How can a small protein grip a site that combines the backbone of a strand, an aromatic side chain on a helix, and charges of both signs? That is the problem posed by this target, an LGFP repeat-containing protein from Streptomyces, shown here as what may be a single domain. Every structure below is modelled, and each gain, loss or lack of effect is a computed estimate rather than a measurement.

The target sequence is: MFQHGIVIWHPDAAFAVYGDILDKFWATDAERRWGFPTMDEADAGPAPNGTRGRYQFFEQGLFMWSPQTGTHVVHGAIYQAFNAGGHEGVFGYPVGDEADEPGGKVQKFQNASIHWNPDRGTWTTTN

The starting minibinder, 67 residues long, is: MTFEEMLREIKEIIAEMRRTGKMSDRGYRVMADLSHNVDLYSDEELAELNEYQRKNSPISYYTFLKR

Here is the predicted structure of the unmutated complex.
Amino acid sequence: MFQHGIVIWHPDAAFAVYGDILDKFWATDAERRWGFPTMDEADAGPAPNGTRGRYQFFEQGLFMWSPQTGTHVVHGAIYQAFNAGGHEGVFGYPVGDEADEPGGKVQKFQNASIHWNPDRGTWTTTN
Amino acid sequence: MTFEEMLREIKEIIAEMRRTGKMSDRGYRVMADLSHNVDLYSDEELAELNEYQRKNSPISYYTFLKR
Repeated sequence: MFQHGIVIWHPDAAFAVYGDILDKFWATDAERRWGFPTMDEADAGPAPNGTRGRYQFFEQGLFMWSPQTGTHVVHGAIYQAFNAGGHEGVFGYPVGDEADEPGGKVQKFQNASIHWNPDRGTWTTTN
Repeated sequence: MTFEEMLREIKEIIAEMRRTGKMSDRGYRVMADLSHNVDLYSDEELAELNEYQRKNSPISYYTFLKR
């Protein structure tokens, strides 16, 4: 499969961004929103249902892609819960972007959803 | 967009970035379009677009890749 890509050069480092992760980067305000990549794209782990995909950290977010889910960014408090709770091996890959819900935010993953509000912090519900 | 038009766009984007310290919304749209349309240009043309950015961008720049 052909993938187009760019190398992003900045004073501290240069890393390549390809394909669906690059498309999401462009669509969501590029380095203005996420800063610069801090690594080249890499293989992520399997989800509980066996989905495999790729990931790339940027200064302000984790881009995750799989063929089943497309690319979505995990950031902020929801990222911290994702990281502390066991990553895609527990939650699966993100199936959507962070979205509003009454009182806070939610992000859905293949195996669970992570919620946030200012009073409670983060919590997880099963899908 | 022809090679000459894209080169003109890149020159304008870099000139604006030098004046303002940042890339404009239009600049991001042009760069996204270029990343999806690299095959419209010969290898030599793409190399020239990349080299202009490398030589002239004030802080950061992109190198556009085929494949």

The binder's strand, Y61 to L65, pairs with the target's strand from G5 to W9, while its second helix lies across target W26. All changes are made in the binder, and each mutant is built from and compared with the incumbent, the best design so far.

What does Y62D do in the binder's strand? Predicted affinity falls sharply, and the starting design stays. The tyrosine rests against target I6, I8 and W26 and hydrogen-bonds to target E31. The mutant cannot be placed reliably, but aspartate probably gives up that packing and brings a negative charge near the glutamate.

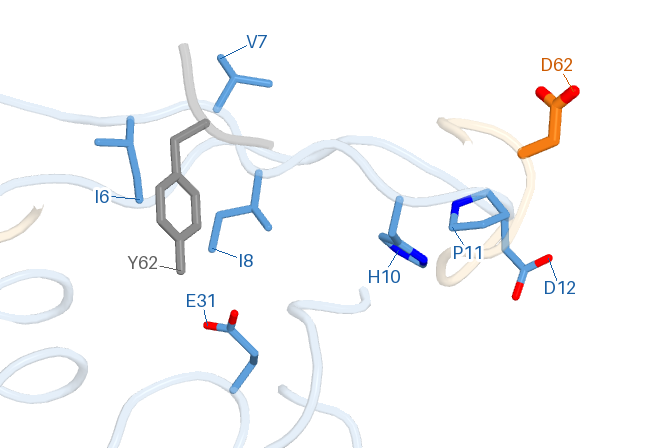
Y62D is laid onto the earlier design's pose near target I6, I8 and E31, with the old side chain gray, the new one orange and target residues blue. Only one of the repeated predictions is pictured each time, with dashes for its possible hydrogen bonds; the description keeps to bonds found in a majority of the models.

How does the binder fare with S60F and R67H, in the loops flanking its strand? The pair is predicted to strengthen binding greatly, and this mutant becomes the incumbent. F60 keeps serine's contacts with target H10 and F36 and also reaches target E31. H67 lies against target F2 as arginine does, and binder H36 gains a hydrogen bond to target H4. The phenyl ring plausibly covers more surface, although neither change is tested alone.

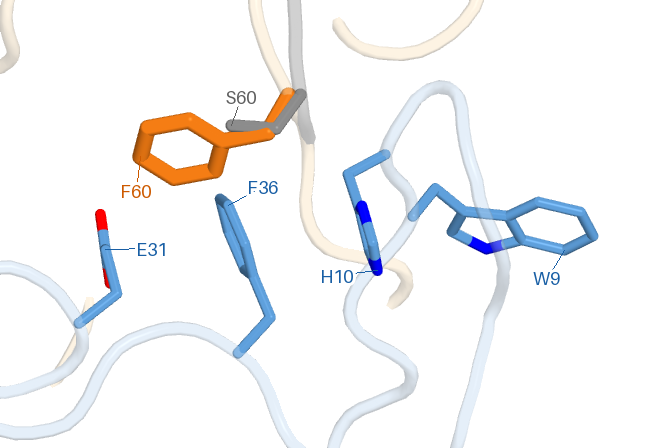
S60F is shown with target W9, H10, E31 and F36.

What follows from L65M, at the end of the strand? Predicted affinity is much lower, so leucine stays. Both residues make a backbone hydrogen bond to target G5 and touch target G5, I6, V7 and Y18, and binder H67 even adds contacts with target Q3 and H4. The contacts do not explain the loss.

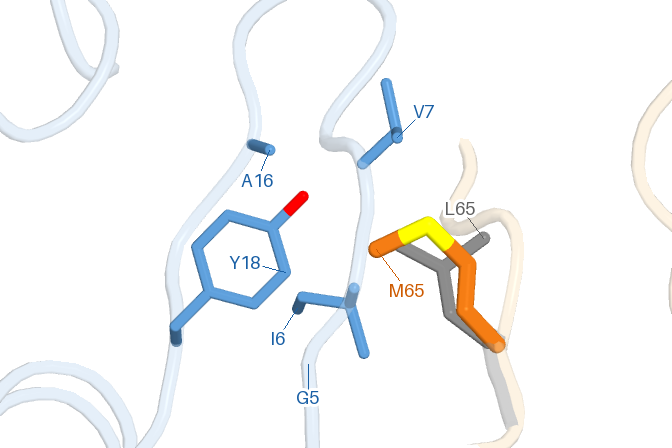
L65M is shown beside target G5, I6, V7 and Y18.

What happens when S35G in the second helix accompanies L65F? Predicted affinity falls steeply, and neither is kept. Serine's hydrogen bond to target W26 disappears, glycine only grazes that ring, and binder Y28 and M31 lose their hold on it, though binder Y62 gains a hydrogen bond there. Binder D25 also comes near the like charge of target D29. F65 retains leucine's contacts. A loosened helix is a reasonable inference, but either change could contribute.

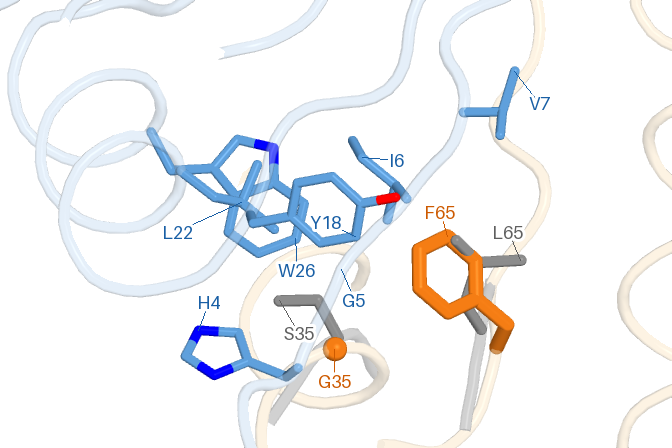
S35G and L65F appear with target H4, V7, Y18 and W26.

How does Y61V, at the start of the strand, affect the design? It is predicted to weaken binding greatly and is dropped. Tyrosine lies against target W9 and pairs with its backbone, whereas the mutant has no dependable bound arrangement. Valine generally suits strands, but it may be too short to cover the tryptophan.

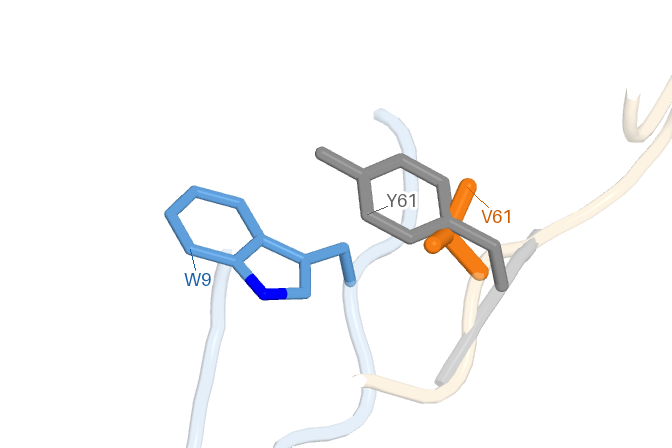
Y61V is shown next to target W9.

What comes of combining T63F in the strand with H67R, which restores the original last residue? Predicted affinity is far lower, and the incumbent stands. T63 pairs with the backbone of target V7 and hydrogen-bonds to target W9, while H67 touches target F2. The mutant's placement is too uncertain to give contacts. Phenylalanine lacks threonine's hydroxyl, which may matter, but the two changes cannot be separated here.

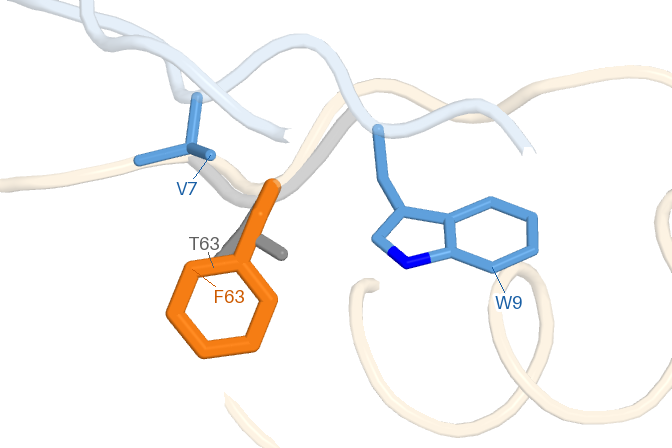
T63F is shown with target V7 and W9.

What does S35T, adding a methyl group in the second helix, do? Predicted affinity falls, so serine remains. Threonine preserves the hydrogen bond to target W26, but its packing shifts from that ring to target H4 and L22, and binder H36 loses its hydrogen bond to target H4. The branched side chain may crowd this spot, and threonine is generally a poor helix former.

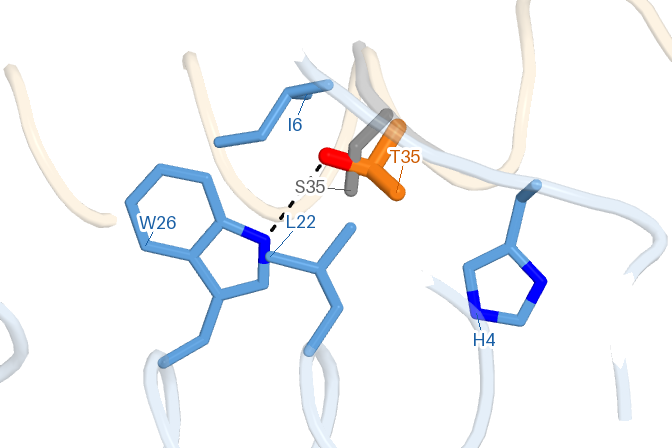
S35T is shown among target H4, I6, L22 and W26.

How do Y28L in the second helix and L65F in the strand perform together? They are predicted to weaken binding and are not carried forward. Leucine keeps tyrosine's contacts with target W26, A30 and R32 and adds target D29, but loses both packing and a hydrogen bond with target E31. F65 now touches only target V7, without the backbone bond to target G5. Binder M23 gains a backbone hydrogen bond to target R32, while binder D25 approaches the negative target D29. Losses at either changed site could account for the result.

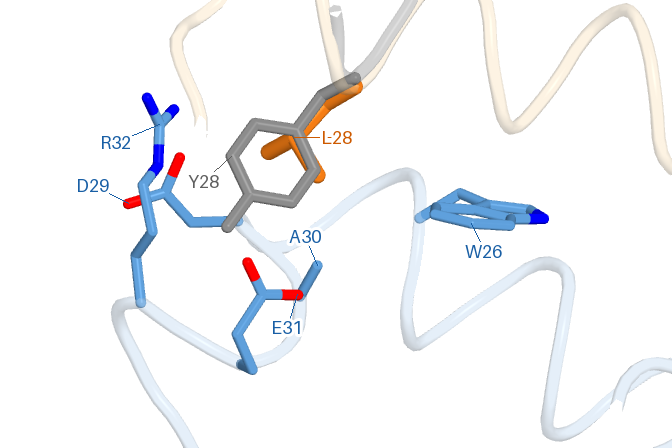
Y28L is shown with target W26, D29, A30, E31 and R32.

What is the effect of Y61F, which removes a hydroxyl from the strand? Predicted affinity is lower, and tyrosine stays. Phenylalanine keeps the packing and backbone bond with target W9, and binder T63 gains contact with that residue too, so the contacts offer no clear cause. The penalty is smaller than with valine, suggesting that the ring supplies part of what this position needs.

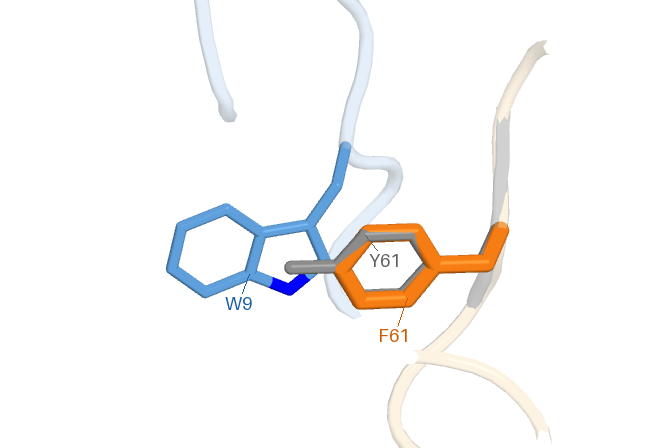
Y61F is shown beside target W9.

How does the second helix respond to A32F? Predicted affinity falls a long way, and alanine is retained. Both side chains touch target W26, but with phenylalanine present, binder S35 loses its packing and hydrogen bond to that tryptophan. Alanine's small size probably lets the helix sit close against the ring.

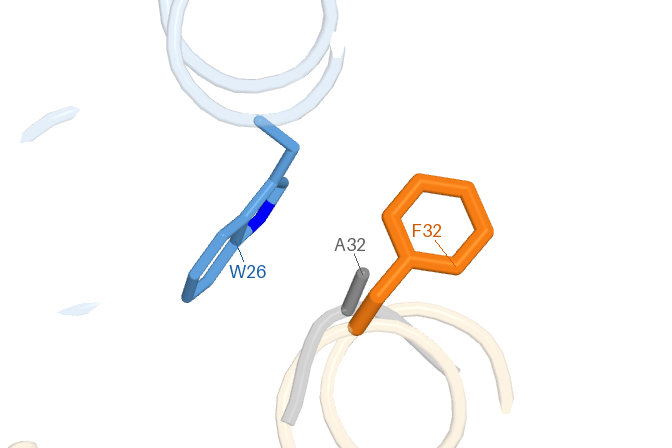
A32F is shown with target W26.

What about S35K with D39I, a turn apart on that helix? The pair is predicted to weaken binding severely and is discarded. In the incumbent, S35 touches and hydrogen-bonds to target W26, while D39 has no consistent partner on the target. No trustworthy complex emerges for the mutant. Lysine may be too long for serine's place, though an effect of isoleucine cannot be excluded.

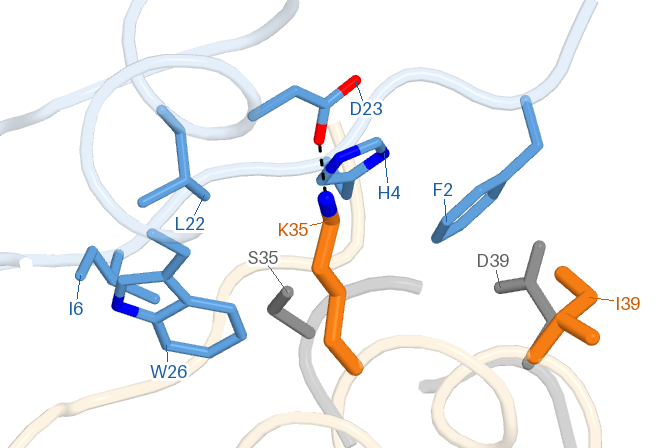
S35K and D39I appear with target F2, H4, L22, D23 and W26.

What does I59D do in the loop before the strand? Predicted affinity rises, and this mutant becomes the incumbent. Isoleucine only brushes target H10 and P11, aspartate makes no lasting contact, and binder F60 stops touching target H10. No new contact explains the gain. One possibility is that a charged residue suits a largely exposed loop better than a greasy one.

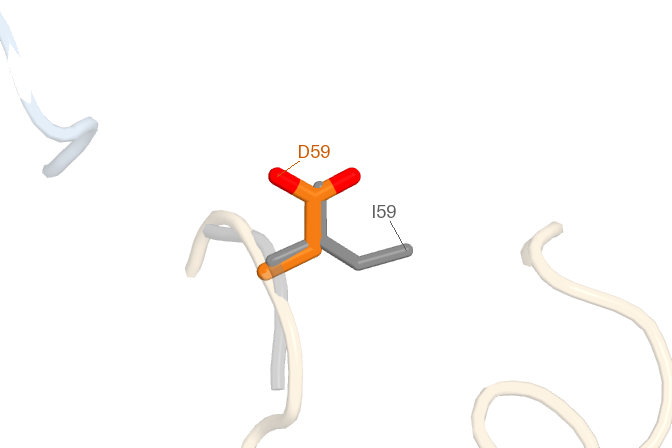
I59D is shown with no target residue near enough to draw.

How does T63Y, in the middle of the strand, turn out? Predicted affinity is much lower, so threonine stays. The backbone bond to target V7 survives and binder F60 regains contact with target H10, but the hydrogen bond to target W9 is lost. Tyrosine presumably holds its hydroxyl too far out to replace threonine's, a reading that also fits the earlier mutant containing T63F.

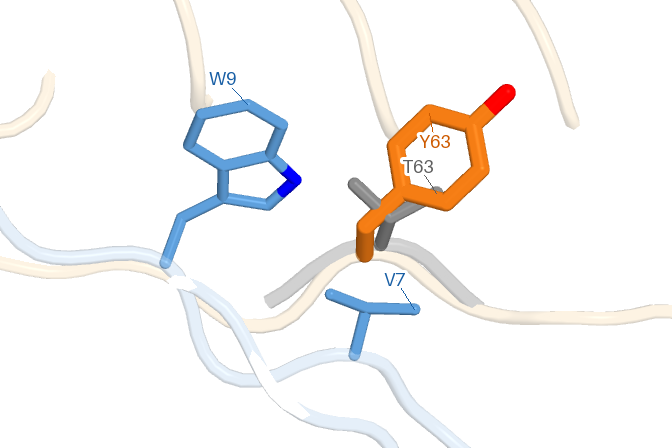
T63Y is shown alongside target V7 and W9.

What results from D25E and M31P, both in the second helix? Predicted affinity falls heavily, and the incumbent holds. D25 forms a salt bridge with target R32 and M31 leans on target W26, but the mutant's position on the target is unresolved. Glutamate keeps the charge, whereas proline removes a backbone hydrogen-bond donor and tends to bend helices. Proline is thus the likelier cause, although it is not tested alone.

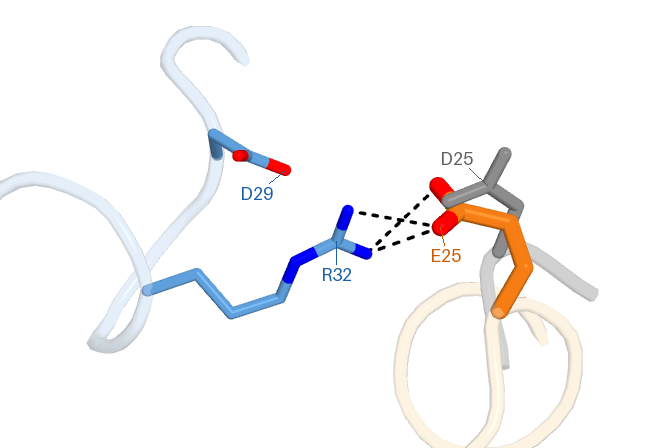
D25E is shown with target D29 and R32.

What does L65M do now that the incumbent carries D59? It is again predicted to weaken binding greatly and is set aside. Methionine still touches target G5, I6, V7 and Y18, and binder F60 regains target H10, but this time the backbone bond to target G5 is missing. Since the earlier L65M mutant keeps that bond and also fares badly, a preference for leucine's branched, less flexible shape is a more consistent inference.

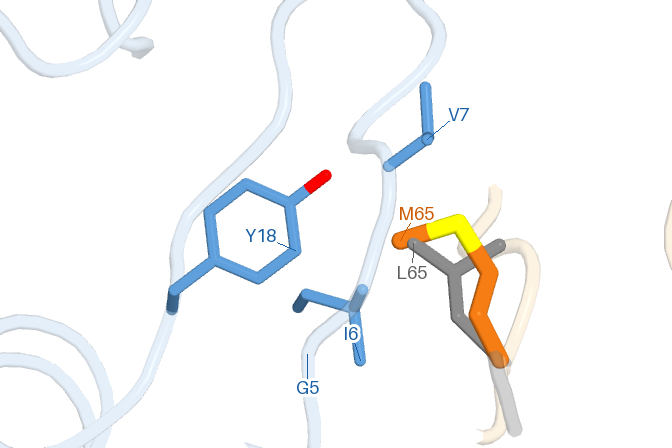
L65M is shown among target G5, I6, V7 and Y18.

How does the design fare with D25M and A32L in the second helix? Predicted affinity is far lower, and both are rejected. Methionine gives up the salt bridge to target R32 and only skims target W26 and D29. Leucine keeps alanine's contact with target W26 and adds target D23. Binder Y62 and F64 gain interactions with the tryptophan, but binder S35 loses its hydrogen bond to it, as with A32F, and binder Y28 leaves target R32. Lost charge pairing and crowding may both contribute.

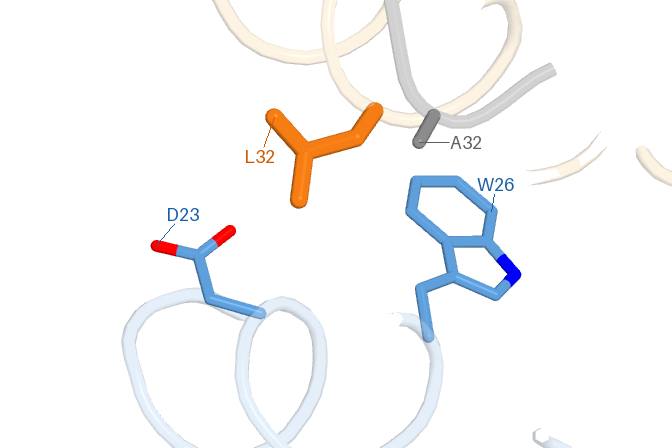
A32L is shown with target D23 and W26.

What happens with Y62F in the strand? Predicted affinity falls sharply, and tyrosine is kept. Phenylalanine still rests against target I6, I8 and W26, but cannot hydrogen-bond to target E31. With the other contacts intact, that bond appears to be important. Aspartate, tried here earlier, would also be unable to donate it.

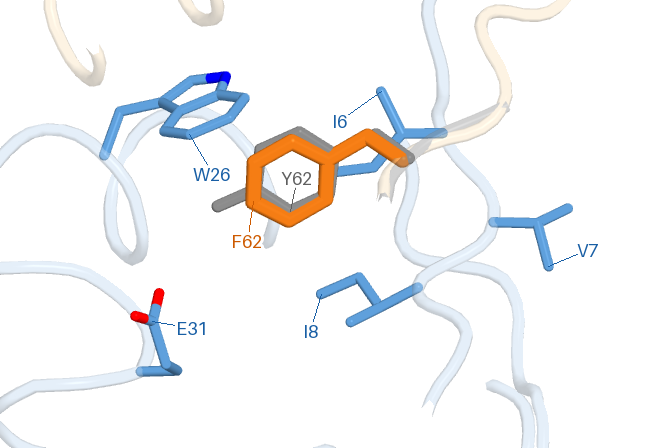
Y62F is shown with target I6, I8, W26 and E31.

The best design overall carries I59D, S60F and R67H. Its interface is modelled with confidence, and its predicted affinity is much higher than that of the start.

Its sequence is: MTFEEMLREIKEIIAEMRRTGKMSDRGYRVMADLSHNVDLYSDEELAELNEYQRKNSPDFYYTFLKH

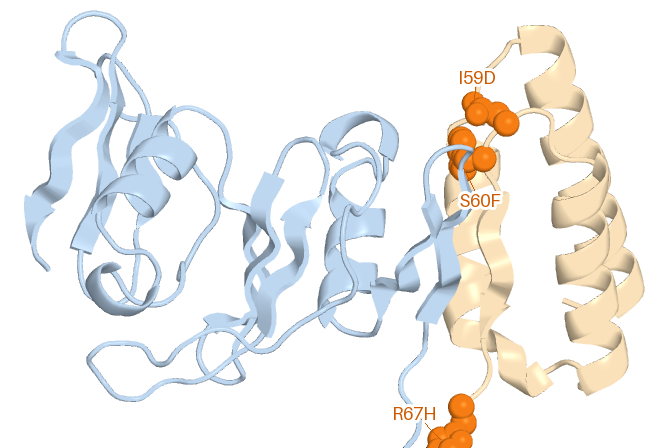
The final complex is shown with the target pale blue, the binder pale orange and the side chains of I59D, S60F and R67H as orange spheres.

The predictions favor a binder whose strand pairs with target W9, V7 and G5 through positions 61, 63 and 65. They prefer tyrosine at 61 against target W9, threonine at 63 to hydrogen-bond to the same residue, and leucine at 65 against target V7 and Y18. At 62 they favor tyrosine, with a ring for the hydrophobic patch and a hydroxyl for target E31. In the flanking loops, aspartate is preferred to isoleucine at 59, and phenylalanine at 60 is favored together with histidine at 67.

On the helix, the predictions favor small residues facing target W26: alanine at 32 and serine at 35. The best design also keeps D25 for target R32, Y28 for target E31 and M31 for target W26, though these are tested only in combinations. The changes to avoid, as modelled, are added bulk at 32 or 35, an aromatic ring at 63, methionine at 65, removal of the tyrosine hydroxyl at 61 or especially 62, and probably proline within the helix.